# Side-chain substitutions in a minibinder against a DUF600 protein

The target was a DUF600 domain-containing protein from Pseudomonadota, possibly a single domain of it. Its site spanned L34 to E41, a stretch from H53 to D62, the S103–T107 loop with the helix following it, and the terminal residues Y128 and E129. All structures and binding outcomes described here were computed, not measured.

Target sequence: MTPEIEALYPEIGQELLNALPSDFRQAWATAELLDDVSGTEVFYQTQQNEYFHIYDGLDDLDDLIFNLREQFKSLKQDVWSTITVWLNEEGRFSIDFGYEDVSDLGTAGARRKDWIKKNIGEHAKINYE

The starting design, a helical minibinder of 93 residues, served as the first running best: GFDEVLREVNELEEMAKRGGIVPNEKSNRSVEAQLKLFLNIIKEIKNTIRDYEEGEISEARAKAFMKMSLKIALKFGISEEVRQQIFKIMSLL

## 1. N47E and A60V

Next to the running best, the N47E/A60V variant was predicted to bind far worse, and it was discarded. Binder position 47, in helix 2, still only grazed target G106, while V60, in helix 3, lay against target Y128 as alanine had. Binder A64 gained contact with target Y55. These small changes did not explain the loss.

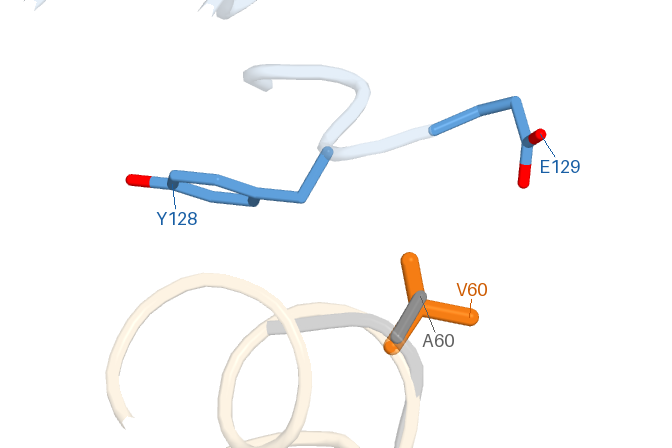
A60V near target Y128 and E129, with the old side chain gray, the new one orange and target residues blue. Throughout, dashed lines are the polar contacts of just the one model drawn; only those that persist from model to model count as bonds in the text.

## 2. A60K

With A60K alone, predicted binding stayed about the same, and the starting design stood. The lysine exchanged contact with target Y128 for a salt bridge to target E129, while binder K67 lost its hydrogen bond to target Y55. These changes may have offset each other.

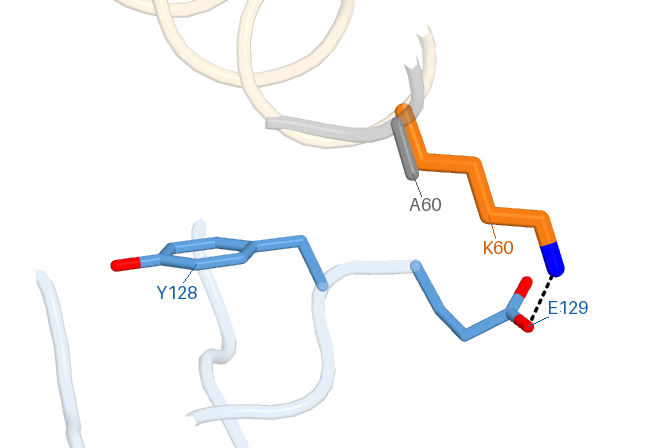
A60K beside target Y128 and E129.

## 3. I72H

I72H was expected to reduce binding sharply and was rejected. Both side chains rested on target G39 from helix 3. Glycine leaves the strand's backbone exposed, and a polar ring may have fitted that flat surface less well than an aliphatic group.

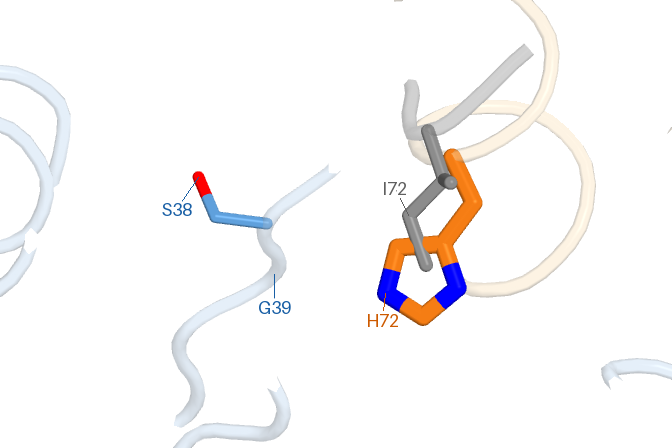
I72H with target S38 and G39.

## 4. L37A

For L37A, the computed verdict was neutral, so nothing was carried forward. Shortening this helix 2 side chain removed most of its contact with target L105. Possibly in compensation, binder N40 gained a hydrogen bond to target D104, and binder A64 met target Y55.

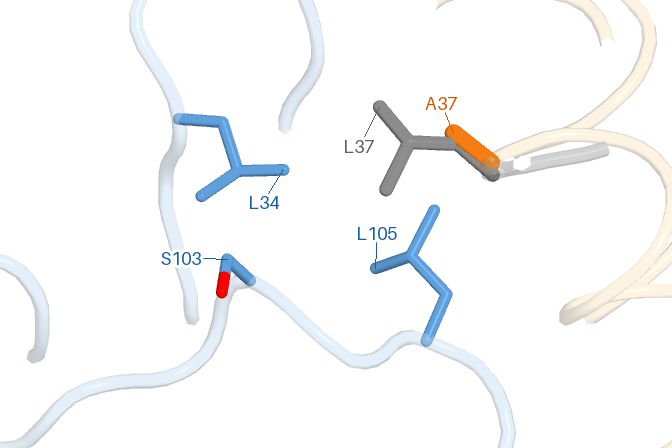
L37A among target L34, S103 and L105.

## 5. A60K and A64V

The A60K/A64V variant was predicted to bind better and became the running best. Binder V64, in helix 3, touched both target Y55 and Y128, where alanine had reached only Y128; K60 merely brushed Y128 and E129. Binder M68 gained contact with target R112, although binder K67 lost its hydrogen bond to Y55 and I72 left target G39. Since A60K alone had been neutral, valine's extra nonpolar surface probably helped in this background.

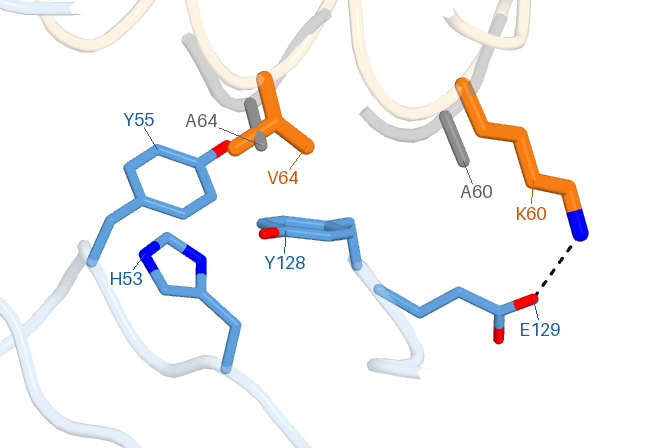
A64V and A60K with target H53, Y55, Y128 and E129.

## 6. K67E and F76D

With K67E and F76D, modelled binding became much weaker, and both were dropped. Binder E67, in helix 3, added a hydrogen bond to target Y55 but brought negative charge close to target D56. At binder loop position 76, aspartate gave up most of phenylalanine's contact with target V37. Either acid could have been unwelcome at this largely acidic site.

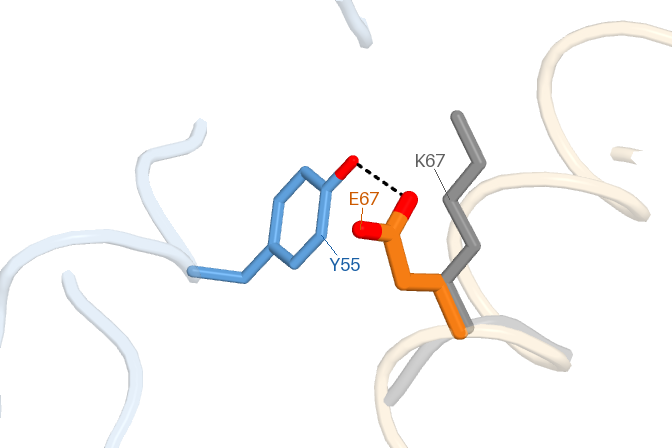
K67E beside target Y55.

## 7. S27H and R29K

S27H with R29K was expected to decrease binding and was not retained. In this binder loop, H27 preserved serine's hydrogen bond and packing with target D36. K29, however, scarcely reached D36 and lost arginine's salt bridge. That loss was a plausible cause, though the substitutions were not separated.

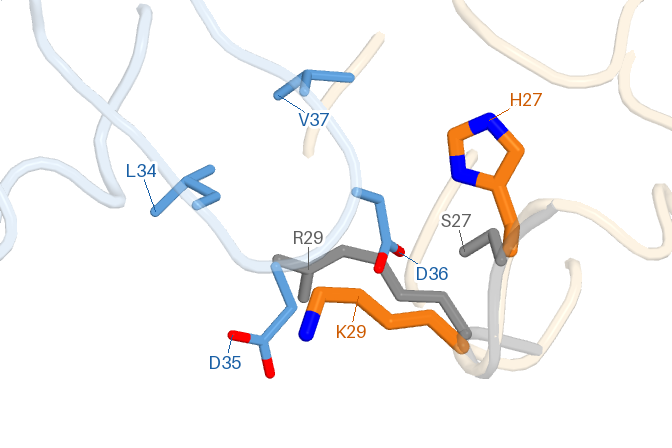
S27H and R29K facing target L34, D35, D36 and V37.

## 8. E44I and R61P

For E44I with R61P, the prediction was a large loss, leaving the running best unchanged. Binder E44, in helix 2, had touched target G106 and A108 and accepted a hydrogen bond from the G109 backbone. Isoleucine, unable to form that bond, lay against target L105 and G106. Binder P61 stayed on target Y128, but proline may have strained helix 3, where M68 lost contact with target R112.

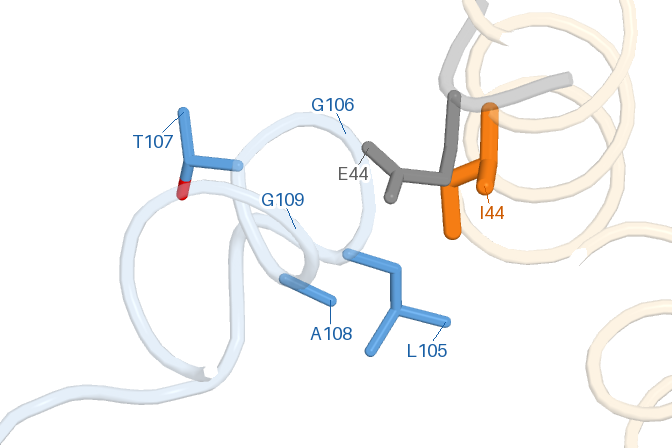
E44I against target L105 through G109.

## 9. R29H

The R29H variant was predicted to bind far worse than the running best and was discarded. Histidine made a hydrogen bond to target D36 in place of arginine's salt bridge and packing. Shorter and mostly uncharged, it was probably a poorer partner for the carboxylate.

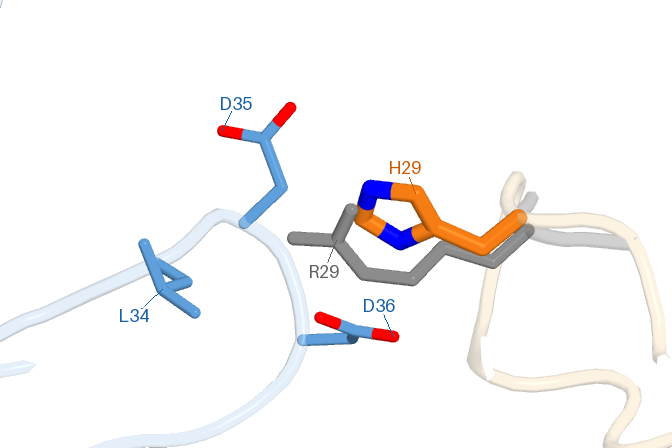
R29H near target L34, D35 and D36.

## 10. K60M and R61Y

K60M with R61Y loosened modelled binding, so neither was kept. Binder M60 made fuller contact with target Y128 and E129, and Y61 met Y128 as arginine had. Binder F65 gained target H53 while M68 lost target R112. The added packing brought no benefit, and the contacts gave no clear reason.

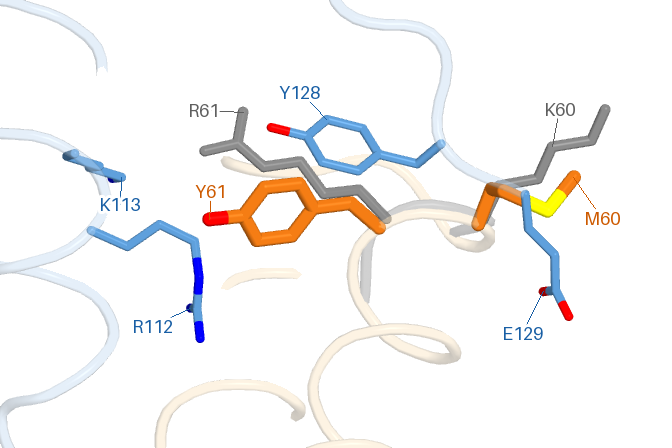
K60M and R61Y with target R112, K113, Y128 and E129.

## 11. Q34L and F87E

Q34L with F87E was expected to increase binding, and this variant became the running best. Neither original residue had steadily touched the target. Binder L34, in helix 2, only skimmed target D36, and E87, in helix 4, made no lasting contact. Binder I72 now packed against target V37 and G39, suggesting an indirect effect that could not be assigned to either substitution.

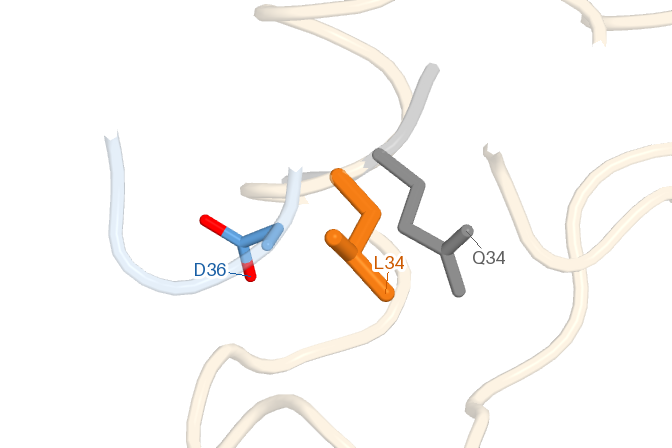
Q34L near target D36.

## 12. E44D

For E44D, the computed verdict was a loss, and glutamate was retained. Aspartate kept the charge and the contact with target G106, but lost target A108 and the G109 hydrogen bond. Backbone amides at the start of a helix suit a carboxylate, and the shorter side chain apparently could not reach them.

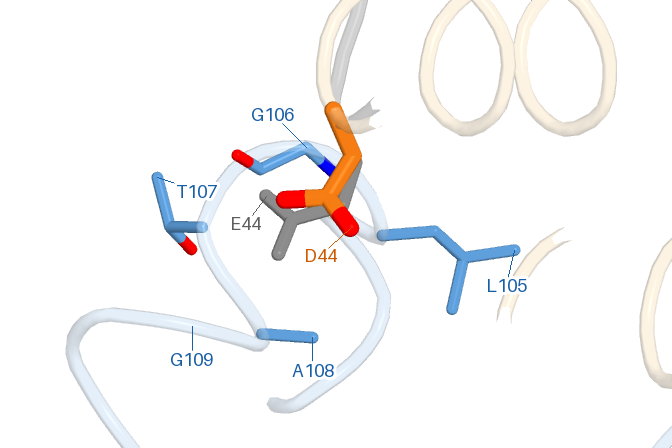
E44D against target L105 through G109.

## 13. R61E

Next to the running best, the R61E variant was predicted to bind better, and it was carried forward. Both side chains packed against target Y128, so the contacts did not explain the gain. Glutamate may have suited the charge of nearby target R112 or stabilized the start of the binder's helix 3.

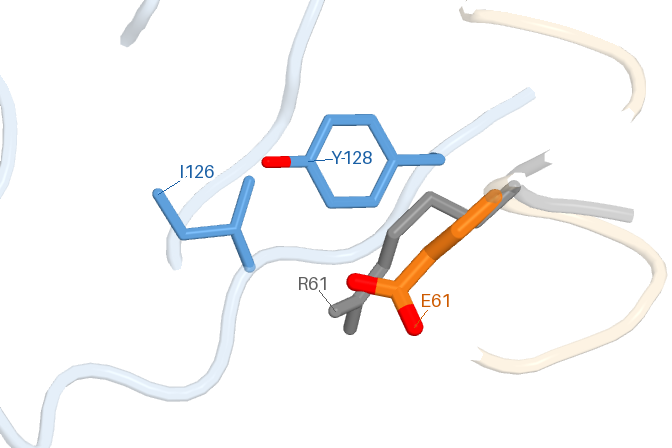
R61E beside target I126 and Y128.

## 14. F76Q

With F76Q, modelled binding was much as before, and phenylalanine stayed. Glutamine had little contact with target V37. Binder L37 also lost target L34, I72 lost target G39, and K75 lost its hydrogen bond to the target S38 backbone. The aromatic ring therefore seemed dispensable, despite the thinner interface.

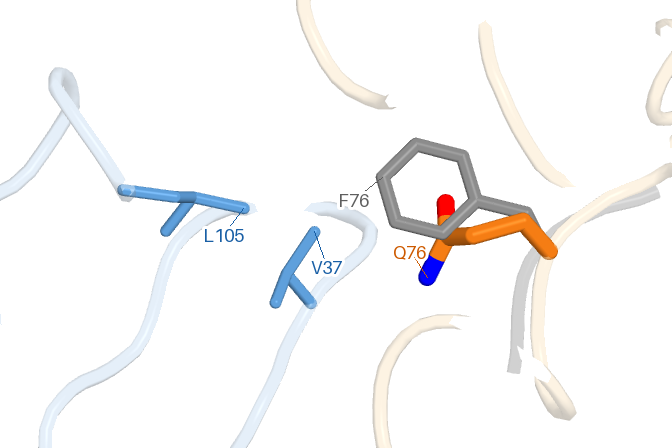
F76Q near target V37 and L105.

## 15. V64A

The reversion V64A was expected to leave binding level, and the running best kept valine. Alanine retained target Y128 but lost Y55. Binder N28 formed hydrogen bonds with target D35 and D36, while binder S27 released D36 and N40 lost its backbone bond to target G106. Valine's earlier advantage thus appeared to depend on context.

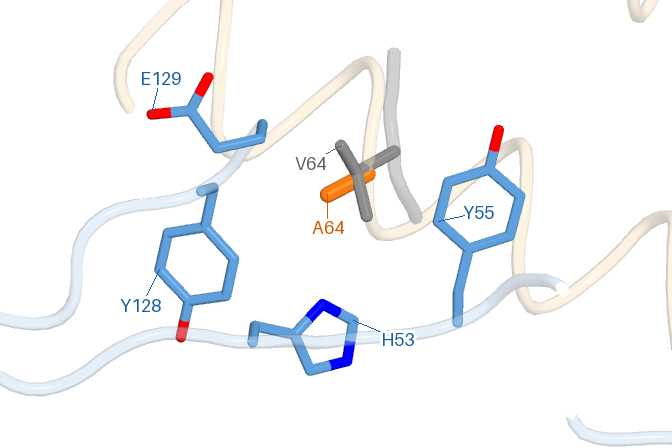
V64A with target H53, Y55, Y128 and E129.

## 16. R29K and E44Q

R29K with E44Q gave a large predicted loss and was rejected. This time binder K29 preserved the salt bridge to target D36. Binder Q44 turned to the backbone of target L105, abandoning G106, A108 and G109. Binder L37 lost target L34 and L105, and N40 lost its bond to G106. As with E44D, the missing G109 bond was a likely contributor, although R29K could not be excluded.

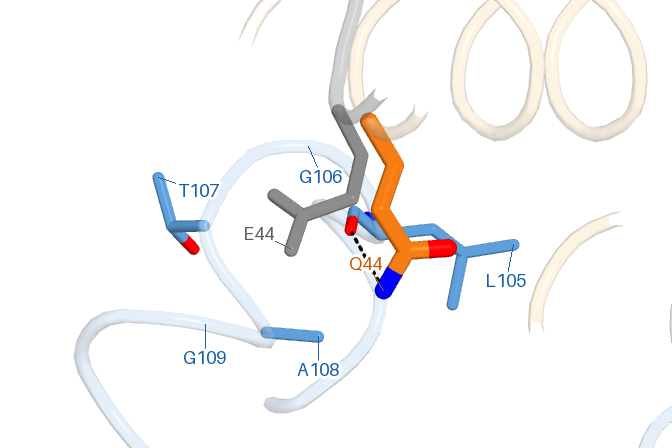
E44Q against target L105 through G109.

## 17. K67A and K75L

The K67A/K75L variant was predicted to bind about as well as the running best and did not replace it. Binder A67 still touched target Y55. L75, in helix 3, traded a salt bridge to target D62 and a hydrogen bond to the S38 backbone for nonpolar contact with target V37. That contact may have compensated, even though binder L37, N47 and I72 lost their respective contacts with target L34, G106 and G39.

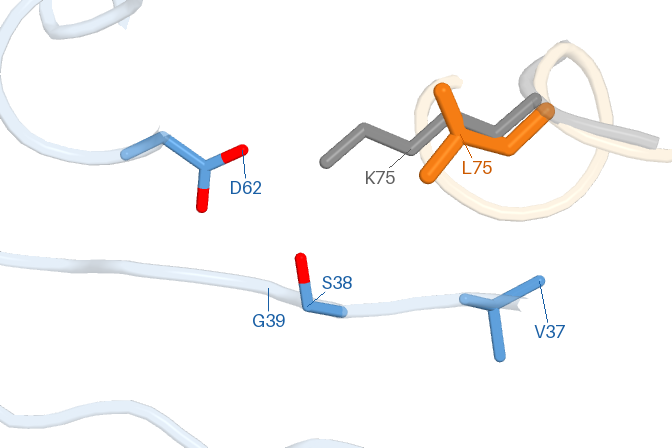
K75L among target V37, S38, G39 and D62.

## What the predictions favored

The best design overall came from trial 13 and carried Q34L, A60K, R61E, A64V and F87E. It was predicted to bind far better than the starting design, with a confidently modelled interface.

Final sequence: GFDEVLREVNELEEMAKRGGIVPNEKSNRSVEALLKLFLNIIKEIKNTIRDYEEGEISEKEAKVFMKMSLKIALKFGISEEVRQQIEKIMSLL

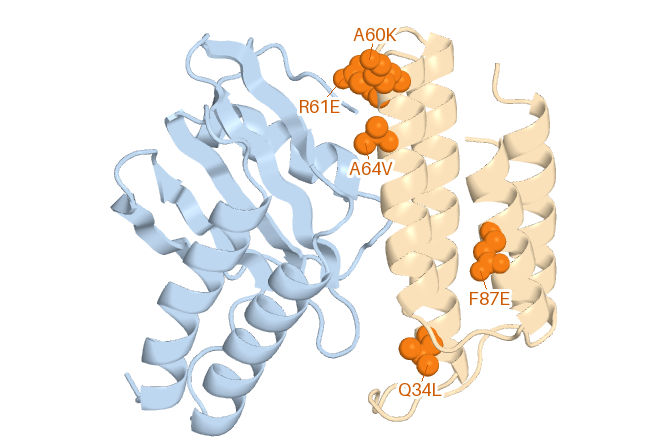
The final complex, with the target pale blue, the binder pale orange and side chains that differ from the start as orange spheres.

The predictions favored two polar anchors on the binder: arginine at 29, paired with target D36, and glutamate at 44, reaching the target G109 backbone. Every variant that replaced either fared worse. Between them, binder L37, N40 and I41 covered target L105, although alanine was tolerated at 37.

Along helix 3, the favored design presented largely nonpolar side chains: V64, F65 and M68 against target Y55, Y128 and R112, and I72 over target G39. Glutamate was preferred to arginine at 61, and binder K71 paired with target D56. Binder positions 67, 75 and 76 accepted some uncharged replacements. The predictions argued against histidine at 29 or 72 and a shorter acid at 44. On the weaker evidence of paired substitutions, they also disfavored proline at 61 and acids at 47, 67 or 76.